Biochemist: This site on the universal stress protein UspA from Youngiibacter mixes exposed strand backbone, greasy side chains and charges. How does a small binder satisfy all three while displacing water?

The target is: MYKKILVATDGSDYSKRAFEVALEMAKRFQSELEILHVIQDYMKGESNVEVRITKEQVEAVSKEIMERTKGEADTGEISITTKTAFGYPASVIIEEANFGFDLVVMGTKGHGPWGGAIMGSVTQRVAGATVCPVLVVK

The starting minibinder, of 71 residues, is: MRRVRRVRGPRGLDVEAIEEDGRRRVELGLDPDAEDVFEFRADLERLRRDPALRASNARLFEVLEAAFPPR

A model of the two together, with the target as the first chain:
């Protein structure tokens, strides 16, 4: 059961808590865990800035986000992979989940001006559209 | 009209800021012959307005602000 778990992160405290839950589940089910960070690509808008960067620089950004997400958690012997992708976050997460994941774990929202239990738009869209279960962590 | 400026970004990163026909582009450390280059579009005005988005994209924001500082 739960052989592959996908956890989405934006580096926020909500994402860190989601990772901690995903890690606990992975330990109990002996799962593979993938940490996915999506860099949002704003396809429309006259004020957008086109950015061209090297793979090395993407890896540097990814490393920072992944370290913030993992914090000081003891990952033990869990197989953890990381992936950074570009696009609309909900779409990227949904597409990735369709490649053999048994569970998606997400926070309720990222950094925002409102506190509490209001679910962010990315989390709502993923939960409504994925073919596998979604666990939303507060 | 095309304008090109080279700007020193965080930690000495070479940033090339390009403006052409109302479009803005940033190229980070690119060799003209470089392979494995990624492209995406960032919403700088949204980063300026949204502290949470800015916090999650701090390195990108620093680069964009160096390339296109507010007027």

Structural biologist: It begins by laying its third and fourth strands along the target's V49 to I53, making backbone hydrogen bonds and salt bridges to the target's R52. All structures here are predictions, and each effect on binding comes from computation rather than experiment.

Biochemist: Taking the start as our baseline, what does the binder mutation R24P do?

Structural biologist: R24 hydrogen-bonds to the backbone of the target's S47, rests on V49 and pairs its backbone with E50. With proline, the modelled interface deteriorates. The V49 and E50 contacts survive, but the S47 bond goes, and the binder's L28 and L30 lose contacts too. Proline cannot donate a hydrogen bond and may also distort the strand.

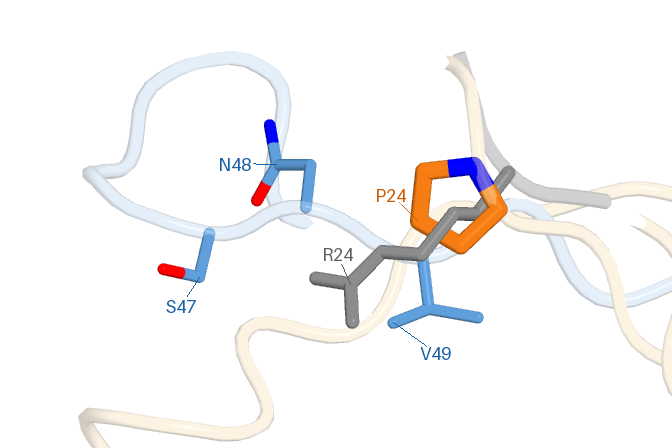
R24P beside the target's S47, N48 and V49, with the old side chain gray, the new one orange and target residues blue. Throughout, dashed lines are the polar contacts of just the one model drawn; the text follows the consensus of the predictions, so the two can differ.

Biochemist: What about L28F+L30Y+V37Y?

Structural biologist: L28 pairs with the target's R52 backbone and touches I53 and Q57. L30 lies against R52 and I53, and V37 against R52. This candidate is expected to be a far weaker binder, with no reliable placement on the target. The rings may crowd that patch, though none can be blamed individually.

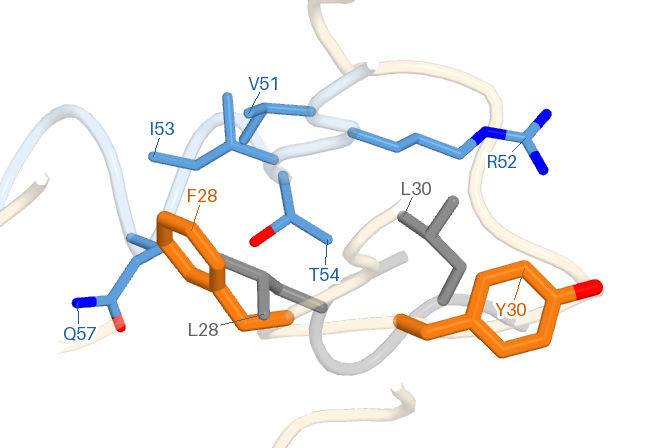
L28F and L30Y with the target's V51 to T54 and Q57.

Biochemist: And F68A, in the binder's tail?

Structural biologist: F68 leans on the target's V49. The modelled interface deteriorates sharply, and the complex becomes uncertain. Alanine probably leaves a hole in the hydrophobic cover over V49, and might loosen the binder's own core.

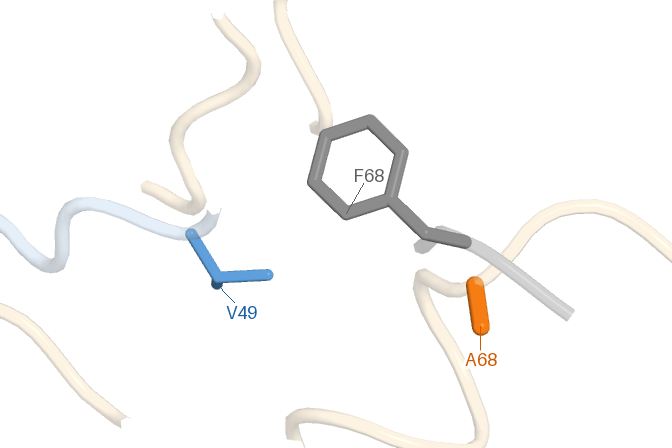
F68A near the target's V49.

Biochemist: How does E39D+A52V+S56R fare?

Structural biologist: E39 forms a salt bridge with the target's R52, while lying near the like charge of E50. In the binder's second helix, A52 touches the target's H111, and S56 grazes D10, I65 and H111. A much weaker binder is expected, and no dependable pose emerges. Aspartate may fall short of R52, or the larger helix residues may clash.

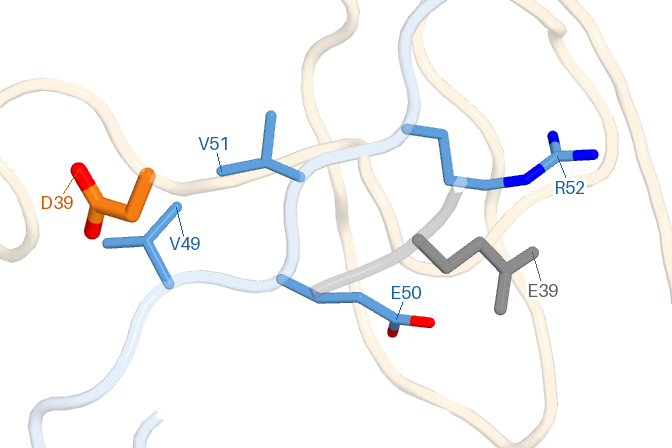
E39D laid onto the earlier design's pose, with the target's V49 to R52.

Biochemist: What happens with F38V?

Structural biologist: F38, on the fourth strand, pairs its backbone with the target's I53 and contacts K55, V58 and F86. With valine the modelled interface deteriorates badly, leaving no trustworthy pose. Valine suits strands, so lost side-chain contact is a plausible cause, at least in this baseline.

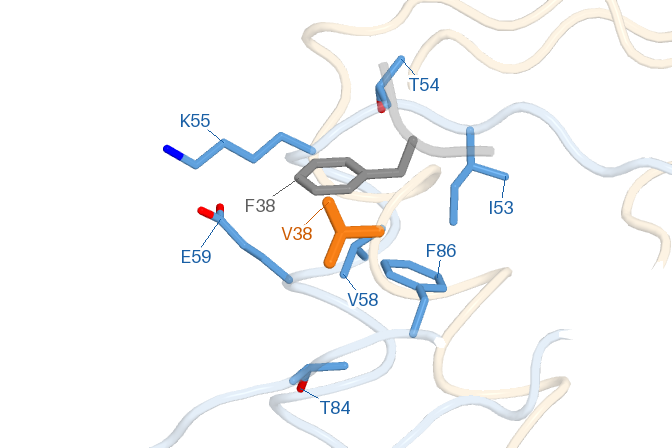
F38V laid onto the earlier design's pose, with target residues including I53, K55, V58 and F86.

Biochemist: What about N57Q?

Structural biologist: The binder's N57 sits in a loop without lasting target contact. The modelled interface improves, and this candidate becomes the baseline. Glutamine only brushes the target's I39, but the binder's S56 gains a backbone hydrogen bond to H37, and R41 bonds to the target's Y42 backbone. Some contacts fade, including F38's with V58. The longer side chain may help by resettling its surroundings.

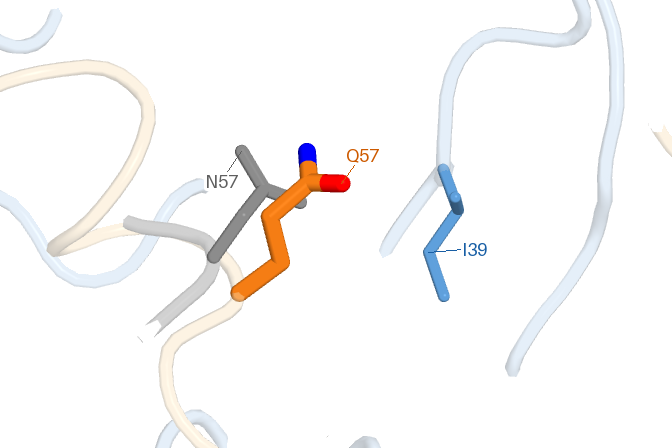
N57Q next to the target's I39.

Biochemist: From there, what does F38Q do?

Structural biologist: F38 now pairs with the target's I53 and rests on K55. The candidate is expected to be a far weaker binder, and its docking is unresolved. A flexible, polar amide may be a poor fit for this partly greasy patch.

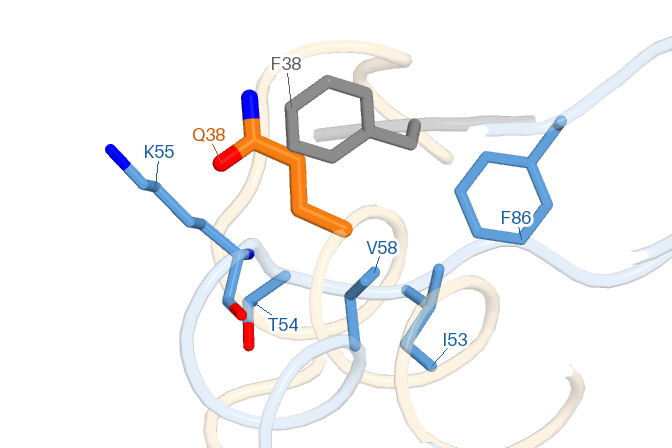
F38Q laid onto the earlier design's pose, with the target's I53 to K55, V58 and F86.

Biochemist: And E39G+R41Y+A42W?

Structural biologist: E39 bridges to the target's R52. R41 makes a salt bridge with the target's D41, hydrogen-bonds to Y42 and touches E50, while A42 pairs with the V49 backbone. The modelled interface deteriorates severely, with no credible arrangement left. Lost charge pairs, a floppier strand and added bulk could each contribute.

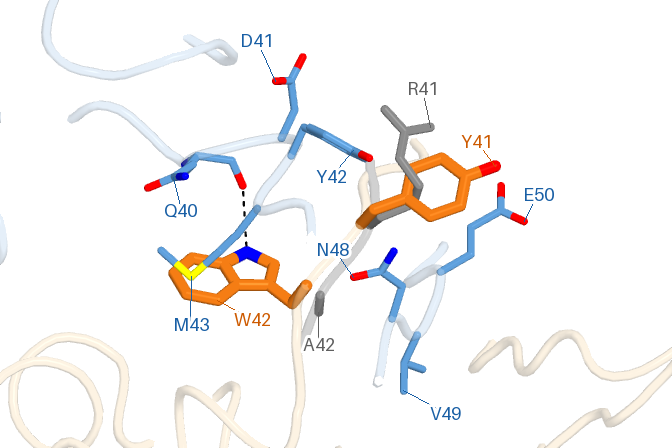
R41Y and A42W with the target's Q40 to M43 and N48 to E50.

Biochemist: What comes of A55S?

Structural biologist: A55, in the second helix, sits against the target's H111. Here a weaker binder is expected. Serine keeps no stable contact, and the binder's A52 also leaves H111. A hydroxyl probably prefers water to the face of that ring, and serine supports a helix less well.

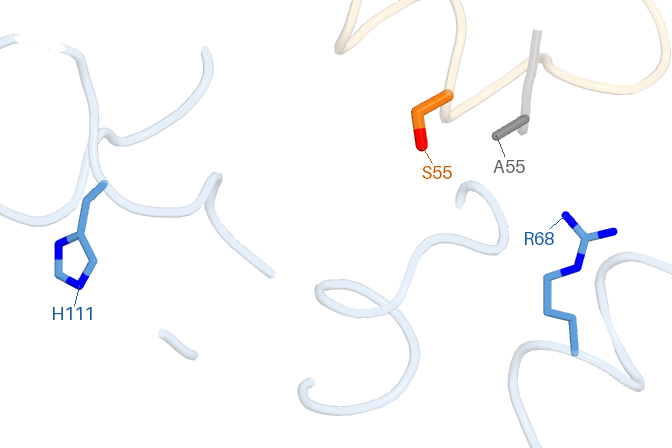
A55S with the target's R68 and H111.

Biochemist: What about F38T+A42P+A58G?

Structural biologist: F38 and A42 make their backbone bonds to the target's I53 and V49, F38 also touches K55, and the loop residue A58 skims E64. The modelled interface improves, so all three enter the baseline. T38 keeps the I53 bond and meets F86. P42 keeps the V49 bond and adds packing against V51, while G58 lightly touches H37, V61 and I65. The binder's Q57 now rests on I39 and bonds to the Q40 backbone, and R41 switches its salt bridge from D41 to E50.

Proline may stiffen one loop while glycine lets another settle, but the credit cannot be divided. Position 38 evidently can do without a ring in this setting, and the contacts don't explain why threonine fares so differently from the similarly shaped valine.

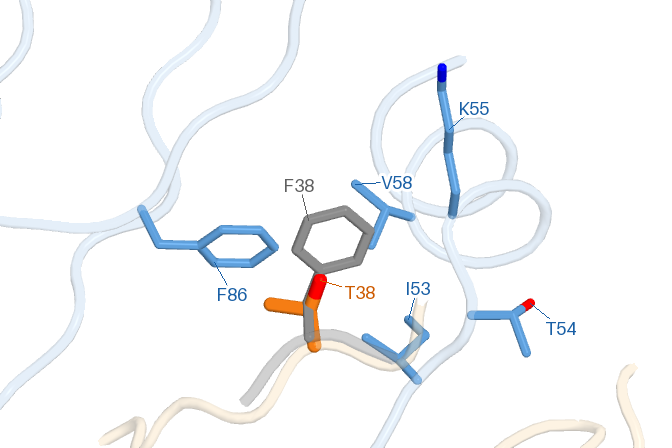
F38T with the target's I53 to K55, V58 and F86.

Biochemist: What does D14E+E16T do?

Structural biologist: Both lie on the binder's second strand, without persistent target contact. This candidate is expected to be a stronger binder and becomes the baseline. Neither new residue engages the target, and R41's bridge to E50 disappears, so the contacts offer no explanation. Threonine's preference for strands might steady the fold.

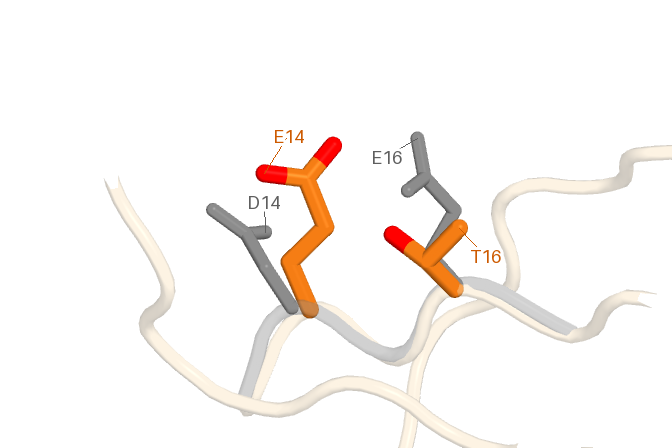
D14E and E16T, with no target residue close enough to draw.

Biochemist: And L13E+D31T?

Structural biologist: L13, on the second strand, touches the target's Q57, and the loop residue D31 has no regular partner on the target. The modelled interface is essentially unchanged, so the baseline stays. Neither replacement holds a contact, while the binder's V26 picks up V49. The leucine contact may be dispensable, or the effects may offset.

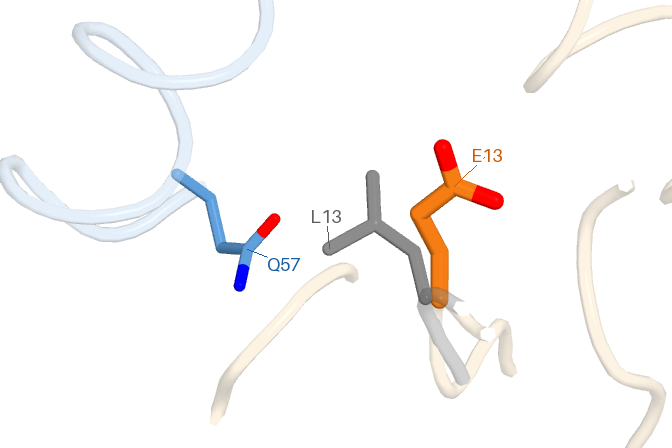
L13E near the target's Q57.

Biochemist: What of L13E+E65Q?

Structural biologist: L13 again starts against the target's Q57, while E65, in the third helix, has no lasting target contact. Predicted binding is about the same, and neither mutation is kept. E13 just grazes Q57, Q65 stays clear, and the binder's R41 regains its bridge to E50. Position 13 seems tolerant, perhaps because it is peripheral.

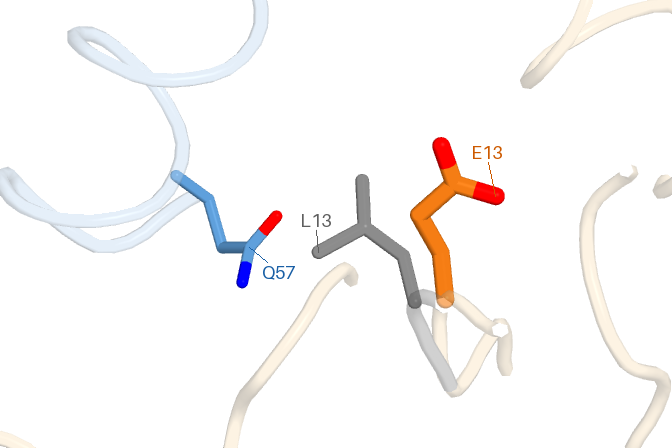
L13E, from the candidate that also carries E65Q, beside the target's Q57.

Biochemist: And D31T alone?

Structural biologist: D31 has no steady hold on the target. The modelled interface deteriorates greatly. T31 makes no contact either, but the binder's A52 and A55 leave H111 and L53 leaves Q40, while P42 and D43 gain contact with Q40. Aspartate may shape its loop and so influence how the binder sits. Why the same mutation is tolerated alongside L13E is unclear.

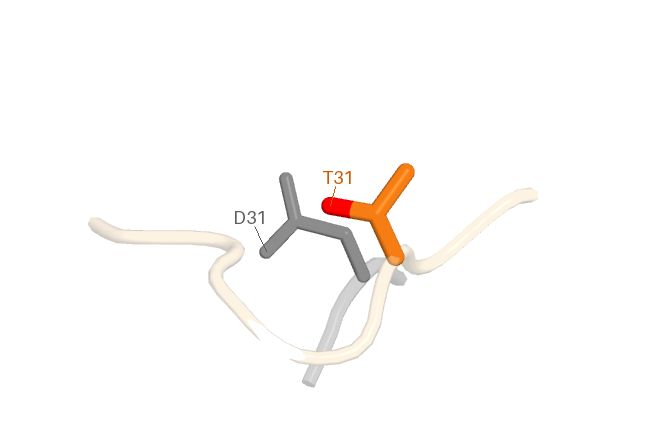
D31T with the old binder laid onto the new pose and no target residue close enough to draw.

Biochemist: What happens with R25P?

Structural biologist: R25, on the third strand, lies against the target's E50. With proline, it is expected to be a much weaker binder. P25 sits by N48 and V49 instead, and the flanking R24 and V26 lose their backbone bonds to E50. Proline probably disrupts the strand pairing.

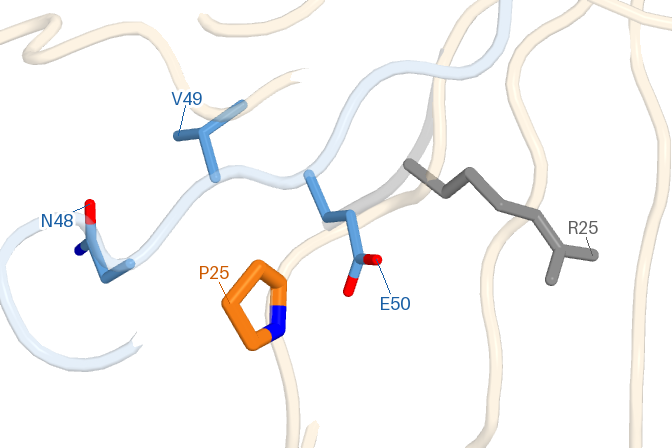
R25P with the old binder laid onto the new pose, beside the target's N48 to E50.

Biochemist: And A52G?

Structural biologist: The binder's A52 rests on the target's H111. The modelled interface holds roughly level, and the baseline stands. Glycine only skims H111 and G112, while the binder's R41 gains contact with S47. This methyl group apparently contributes little.

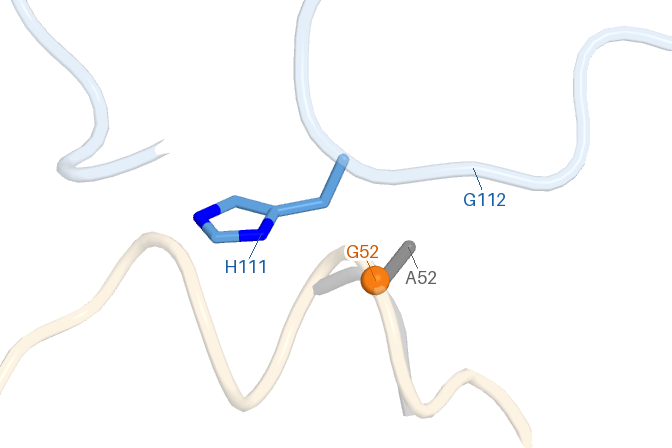
A52G with the target's H111 and G112.

Biochemist: Which design comes out best overall?

Structural biologist: The one carrying D14E+E16T+F38T+A42P+N57Q+A58G. It has a confidently predicted interface and is expected to be a far stronger binder than the start.

Its sequence is: MRRVRRVRGPRGLEVTAIEEDGRRRVELGLDPDAEDVTEFRPDLERLRRDPALRASQGRLFEVLEAAFPPR

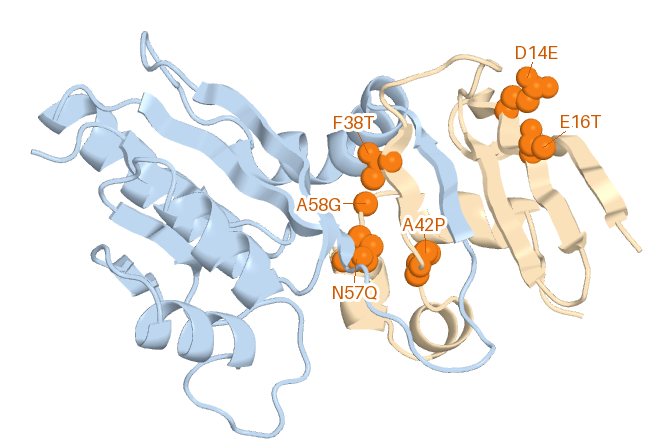
The whole final complex, with the target pale blue, the binder pale orange and side chains that differ from the start as orange spheres.

Biochemist: So what does this target want from a binder?

Structural biologist: The predictions favor backbone pairing with the target's V49 to I53, through binder positions 24, 26, 28, 38, 40 and 42. Around it, they favor hydrophobic cover, with F68, L44 and L64 over the target's V49, and F40 against I39, V51, I53 and F86. The binder's E27 and E39 complement the target's R52, and R11 and R59 pair with E64, although no candidate isolates those charges.

At the edges, they favor glutamine at binder position 57, beside the target's I39 and Q40, and alanine over serine at 55, against H111. T38, P42 and G58 are supported as a set, and E14 and T16 as a pair, while positions 13 and 52 allow some latitude.

They disfavor proline at binder positions 24 and 25, alanine at 68, valine or glutamine alone at 38, and aromatic rings at 28, 30 and 37 together. Even a residue away from the target, such as the binder's D31, can matter to the modelled interface.